Nanobody design against a DUF4351 domain-containing protein

The starting design is a 118-residue nanobody that sits against a largely helical surface of its target, a DUF4351 domain-containing protein from Poribacteria bacterium. All structures and outcomes here come from computational prediction, not measurement, and real binding may differ.

Target sequence: MANQQGIHQGAKESTIEGILEALELRFRPNPMPDLKPILAGIDDLQRLKQLRRAAMQAETLEEFTSTLSDESL

Starting nanobody: QVQLVESGGGLVQAGGSLRLSCAASGSTSRINTDGWYRQAPGKERELVAAINAGSGNPYYADSVKGRFTISRDNAKNTVYLQMNSLKPEDTAVYYCAAFILSEFEWYWGQGTQVTVSS

Predicted starting complex, target first:
């Protein structure tokens, strides 16, 4: 359990990259705001994992961006 | 409606330092995230650093980690980018940006030129 801060930061970064990769693969270039800095500001790893699932399941980019804006999740 | 004004750009020798400032006005309480982007001639605009307005969590592009520090002065509604150990490849127009989540939009400043000579 040497570097718990680094392990947590690594999990967060991996989850964010997964979200961005899913959006890129599924939706290709689409005009939308840069989301990387927004996702990087989310501390809650469970929220990021929920967003990763949404990025994989949404039928449209707009569905995902609505989920991102929904603070109740 | 957020207005952003950058300052602090200039000419500096490699290895030197600069501090950029971004003063925000208007609906600043709605800002979710502040960011710094840069664009070199003929290249796409790229994210350099960002800071969450609530948590203060920073983000840095790999190319600037350990050299640049983003910070926010909430009392002044001002975001700073401290740039140390500057390299010629850091030469670009630097843009301050602020994201308002309820509008799902970034707002942009006019840009400030940073030129790093070898």

Residues are numbered sequentially along each chain, without an antibody numbering scheme. From the nanobody's CDR1, Thr33 rests on the target's Pro37 and Ile38. Framework Leu47 and CDR2 Ala50 also meet Pro37, CDR2 Tyr59 lies against Ala40, and framework Tyr37 hydrogen-bonds to the target's Asp34.

In CDR3, Phe99 contacts the target's Pro33 and Ile38, Leu101 meets Ser69, and Phe104 lies against Pro33, Leu35 and Thr65. Trp106 covers Pro33, Pro37 and Ile38 and hydrogen-bonds to the backbone of Asp34. Each design below mutates the working design, meaning the best so far, and is compared with it.

1. Q: Is N57R predicted to give a stronger binder, a weaker binder or no change? A: Essentially no change. The nanobody's Asn57, in CDR2, only grazes the target's Gly41 and Asp43. The longer, positively charged arginine packs against Gly41 and forms a salt bridge with Asp43. An exposed salt bridge may gain little once the costs of shedding water and ordering a flexible side chain are paid. The starting design remains the working design.

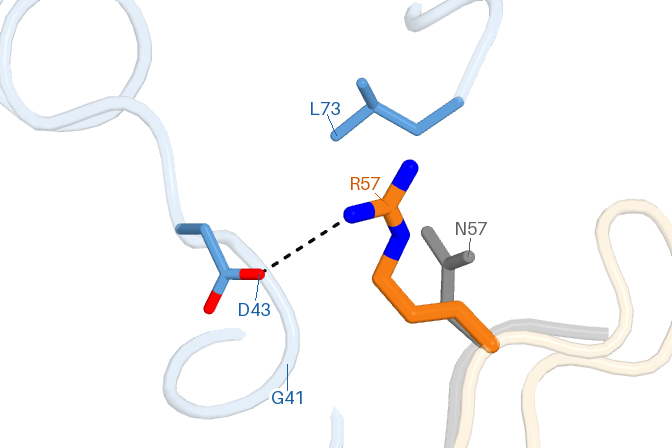
N57R beside the target's Gly41 and Asp43, with the old side chain in gray, the new one in orange and target residues in blue. Only one of the repeated predictions is pictured each time, with dashes for its possible hydrogen bonds; the text counts only contacts that most of the models share.

2. Q: True or false: L101V changes predicted binding very little. A: False; predicted binding improves. Leu101 in CDR3 meets only the target's Ser69, whereas valine nestles against Thr65 and Leu68 as well. Its short, branched side chain seems to fit this stretch of helix more closely. Elsewhere, the nanobody's Ala50 loses its packing on Pro37. L101V enters the working design.

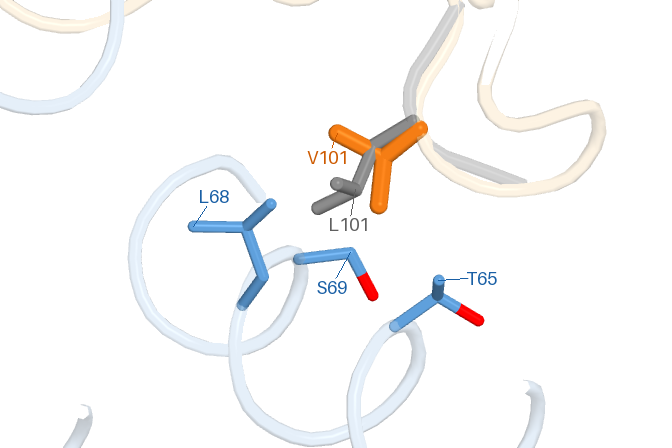
L101V with the target's Thr65, Leu68 and Ser69.

3. Q: Would A50I+Y59V be expected to leave binding unaffected? A: No, predicted binding rises. In CDR2, Ala50 now scarcely reaches the target's Pro37, while isoleucine packs against both Pro37 and Ile38. Tyr59 rests on the target's Ala40, but the smaller valine merely brushes Pro37, Ala40 and Gly41. The nanobody's Trp106 also comes off Pro37. Filling the nonpolar space at position 50 is a plausible source of the gain, but neither mutation is tested alone. Both are carried forward.

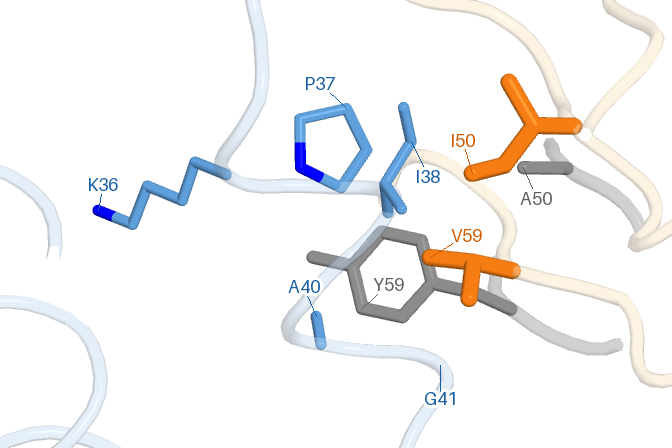
A50I+Y59V near the target's Pro37, Ile38, Ala40 and Gly41.

4. Q: Where does the prediction place V101L: stronger binder, weaker binder or no change? A: Weaker binder. In the working design, Val101 sits against the target's Thr65 and Leu68. Leucine keeps those contacts and adds Ser69, so the contacts alone do not explain the decline. Both comparisons favor valine, which suggests that a compact shape suits this CDR3 position better than extra reach. Val101 stays.

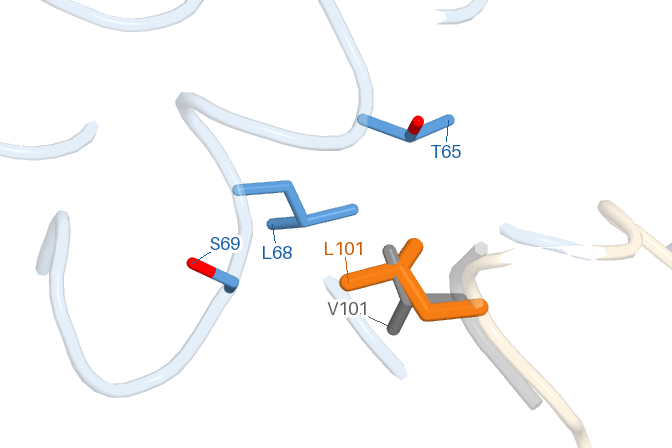
V101L with the target's Thr65, Leu68 and Ser69.

5. Q: True or false: V59Y+V101L makes little difference to expected binding. A: False; predicted binding deteriorates sharply. The pair replaces Val59, lightly touching the target's Pro37, Ala40 and Gly41, and Val101, seated on Thr65 and Leu68. No reliable bound arrangement emerges, so new contacts cannot be described. V101L alone costs less, which suggests that Tyr59 adds to the damage, perhaps because its ring is hard to accommodate alongside Ile50. Both valines are retained.

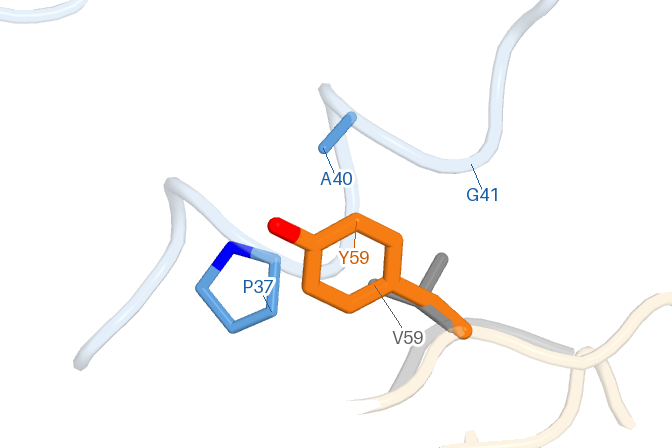
The V59Y mutation of this pair, near the target's Pro37, Ala40 and Gly41.

6. Q: Is it true that F99D leaves predicted binding as it is? A: No, it is predicted to fall steeply. Phe99 in CDR3 lies on a nonpolar patch made of the target's Pro33, Leu35 and Ile38. With aspartate, the nanobody cannot be placed on the target with confidence. Losing the ring and bringing a charge to a greasy surface are both likely penalties. The working design keeps Phe99.

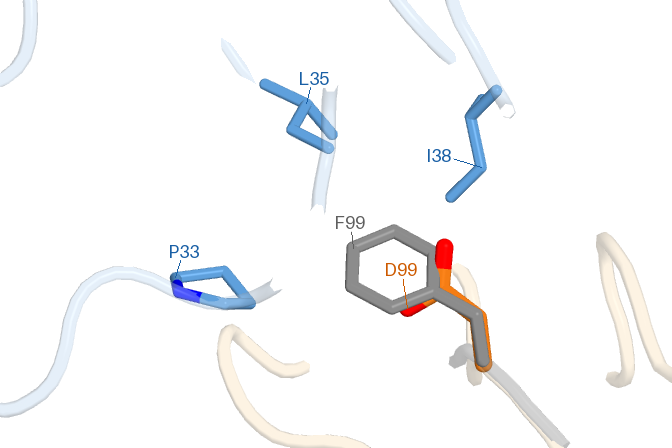
F99D with the target's Pro33, Leu35 and Ile38.

7. Q: Is N32I+F99W expected to bind more strongly, more weakly or about the same? A: Much more weakly, by prediction. Asn32 in CDR1 only skims the target's Ile38, while Phe99 fits against Pro33, Leu35 and Ile38. Both replacements are hydrophobic, yet the modelled complex becomes uncertain. Tryptophan may be too bulky for the patch, although its effect cannot be separated from that of Ile32. Neither mutation is kept.

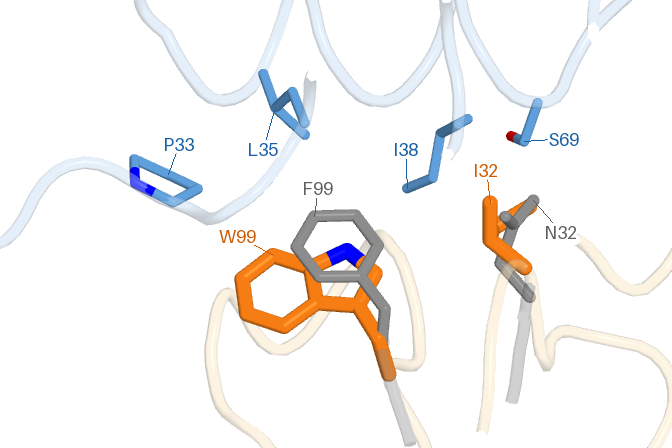
N32I+F99W near the target's Pro33, Leu35, Ile38 and Ser69.

8. Q: True or false: predicted binding hardly moves with F99E. A: False; it is expected to worsen greatly. Glutamate reaches farther than aspartate, but it still offers a charged group where Phe99 lays a ring on the target's Pro33, Leu35 and Ile38. No dependable binding position is found, and the extra length appears to do nothing for the chemical mismatch. Phe99 stays.

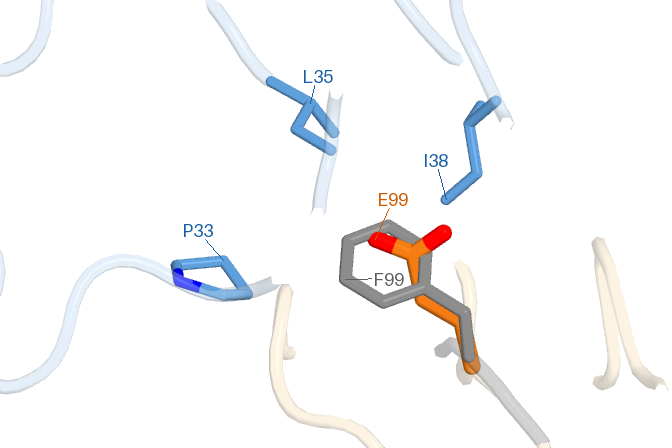
F99E with the target's Pro33, Leu35 and Ile38.

9. Q: Would F99Y leave modelled binding unaffected? A: No, modelled binding drops a long way. Tyrosine keeps the ring that Phe99 sets against the target's Pro33, Leu35 and Ile38 and adds only a hydroxyl, yet the docking becomes unreliable. The site may lack room for that group or a hydrogen-bond partner for it. Being aromatic is apparently not enough, and the working design is unchanged.

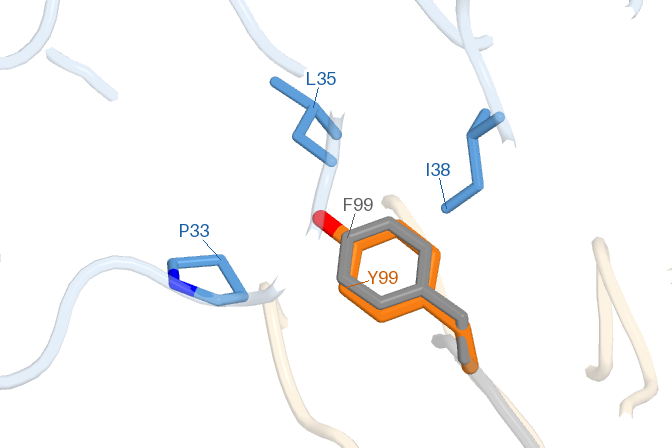
F99Y with the target's Pro33, Leu35 and Ile38.

10. Q: Which prediction fits I50M: stronger binder, weaker binder or no change? A: A far weaker binder. Ile50 in CDR2 presses on the target's Pro37 and Ile38, whereas methionine retains only Pro37. The two side chains are similar in size and both nonpolar, so shape is the likely difference: flexible, unbranched methionine seems not to fill the space beside Ile38. Ile50 is retained.

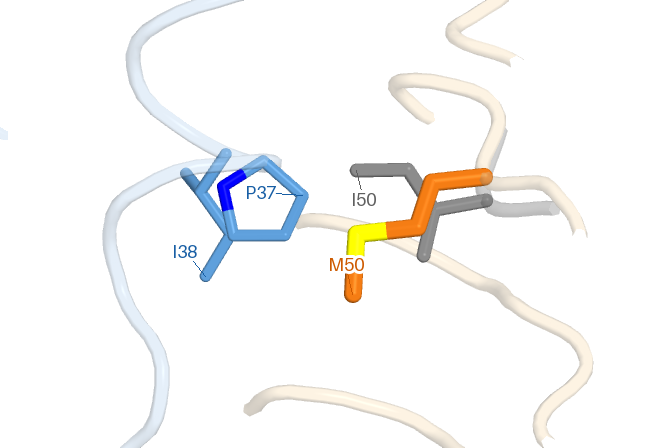
I50M with the target's Pro37 and Ile38.

11. Q: True or false: T33D+F99L has little effect on computed binding. A: False; computed binding deteriorates severely. The nanobody's Thr33 rests on the target's Ile38, which Phe99 also contacts along with Pro33 and Leu35. The mutant has no trustworthy bound structure. Aspartate could bring an unwelcome charge next to Ile38, and leucine could cover the patch less well than a flat ring, but either or both may be responsible. Neither is adopted.

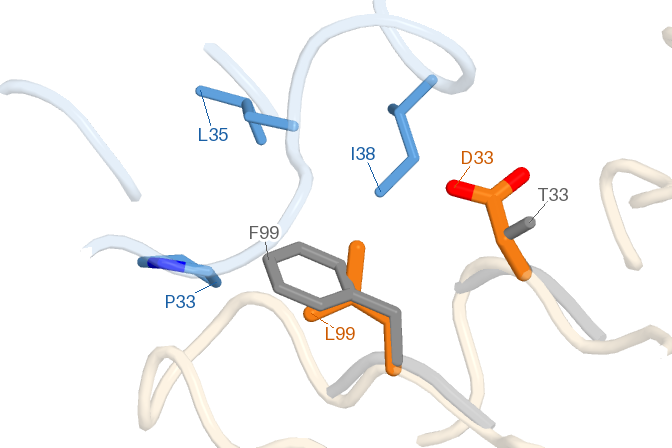
T33D+F99L near the target's Pro33, Leu35 and Ile38.

12. Q: Is it true that N57F+F99V would be predicted to leave binding unaffected? A: No, predicted binding drops heavily. In the working design, Asn57 hydrogen-bonds to the backbone of the target's Gly41, which a phenylalanine side chain cannot do. Valine, meanwhile, is probably too short to replace Phe99 across the target's Pro33, Leu35 and Ile38. The placement of the mutant is uncertain, and the two effects cannot be told apart. Asn57 and Phe99 stay.

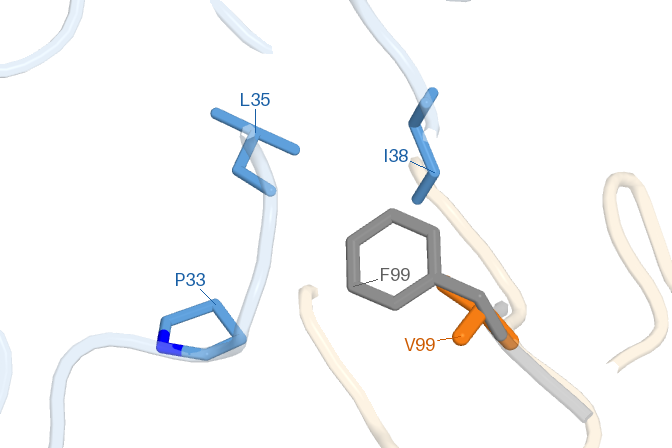
The F99V mutation of this pair, with the target's Pro33, Leu35 and Ile38.

13. Q: Does I50P come out as a stronger binder, a weaker binder or no change in the prediction? A: A much weaker binder. Proline keeps the contact that Ile50 makes with the target's Pro37 but loses Ile38. Elsewhere, the nanobody's Trp106 regains Pro37, while its Tyr37 stops packing against the target's Asp34. Methionine gives up the same Ile38 contact, which suggests that it matters, and proline may also strain the nanobody's backbone. Ile50 remains.

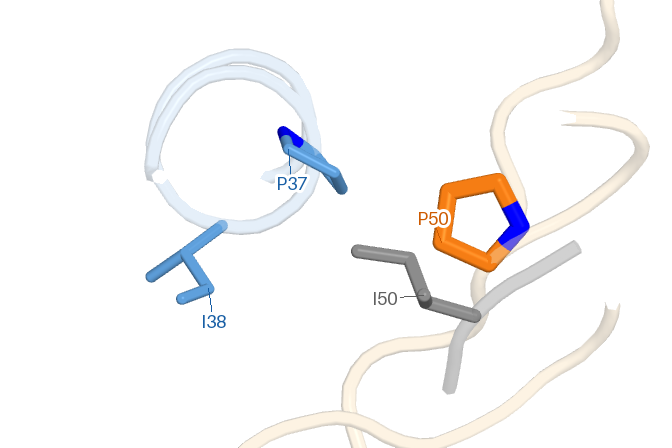
I50P with the target's Pro37 and Ile38.

14. Q: True or false: V101Q barely alters predicted binding. A: False; predicted binding declines steeply. Val101 offers a small nonpolar surface to the target's Thr65 and Leu68, and with glutamine no convincing complex is obtained. The replacement is both longer and polar. Since leucine also fares worse than valine, length may be part of the problem, with polarity an added cost. Val101 is kept.

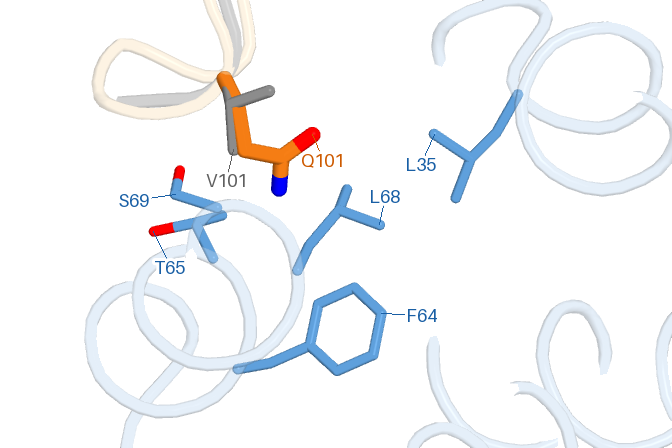
V101Q near the target's Leu35, Thr65, Leu68 and Ser69.

15. Q: Would N32Y be expected to leave binding where it is? A: No, predicted binding rises. Asn32 in CDR1 hardly reaches the target's Ile38. Tyrosine packs against Ile38, Leu68 and Ser69 and hydrogen-bonds to the backbone of Leu68. It spans two helical stretches of the target, and the gain probably comes from combining a ring that covers nonpolar surface with a polar group that can find a partner. N32Y joins the working design.

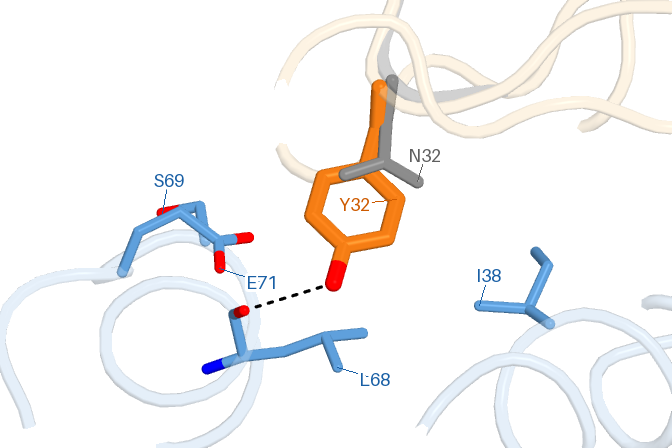
N32Y with the target's Ile38, Leu68 and Ser69.

16. Q: Is F99G predicted to make a stronger binder, a weaker binder or no difference? A: A far weaker binder. Glycine removes the whole side chain with which Phe99 meets the target's Pro33, Leu35 and Ile38, and the nanobody no longer docks reliably. It probably leaves a cavity and may loosen CDR3. The working design keeps Phe99.

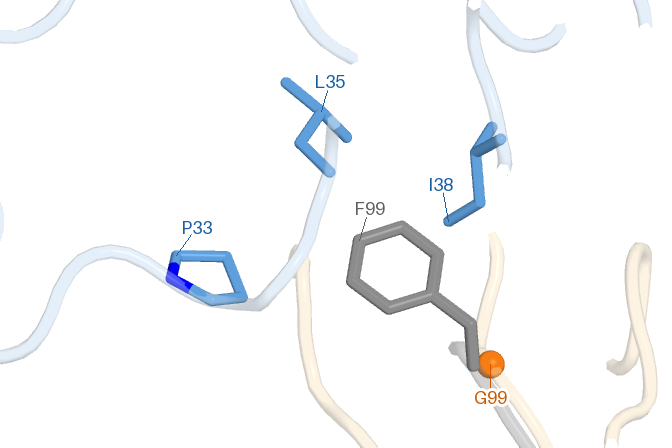
F99G with the target's Pro33, Leu35 and Ile38.

The best design overall is design 15, which carries N32Y+A50I+Y59V+L101V. It is predicted to bind far better than the starting nanobody, and its interface is modelled with confidence.

Final nanobody: QVQLVESGGGLVQAGGSLRLSCAASGSTSRIYTDGWYRQAPGKERELVAIINAGSGNPVYADSVKGRFTISRDNAKNTVYLQMNSLKPEDTAVYYCAAFIVSEFEWYWGQGTQVTVSS

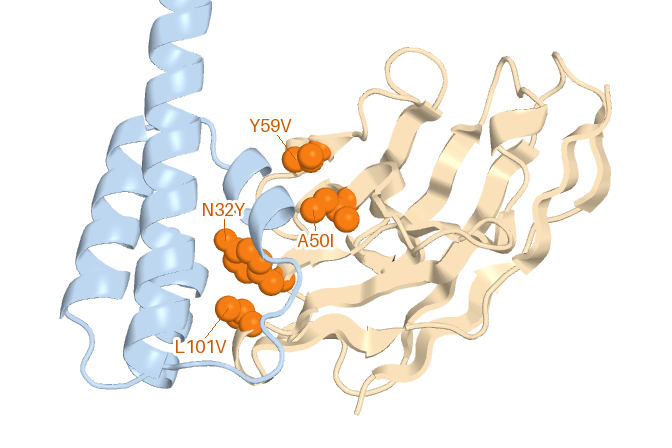
The whole final complex, with the target in pale blue, the nanobody in pale orange and the side chains that differ from the start as orange spheres.

For this target, the predictions favor closely fitted nonpolar side chains around its Pro33, Leu35, Pro37 and Ile38, extending to Thr65 and Leu68. In the nanobody, that means phenylalanine at 99, isoleucine at 50 to reach both Pro37 and Ile38, and compact valine at 101. Tyrosine at 32 adds packing and a hydrogen bond to the target's Leu68 backbone. Valine at 59 is favored in this setting, though it is never tested alone.

The predicted interface also rests on the nanobody's Thr33 against Ile38, Leu47 against Pro37, and Phe104 across the target's Pro29, Met32, Pro33, Leu35, Leu61 and Thr65. The nanobody's Tyr37 and Trp106 hydrogen-bond to the target's Asp34, and its Asn57 to the backbone of Gly41. Of these residues, only Thr33 and Asn57 are varied, so the importance of the others is inferred from their contacts.

The predictions argue against replacing Phe99, even with tyrosine: every design that does so fares far worse, though tryptophan, leucine and valine appear only alongside other mutations. They also disfavor methionine or proline at 50 and leucine or glutamine at 101, and they show no clear benefit from an Arg57 salt bridge to the target's Asp43.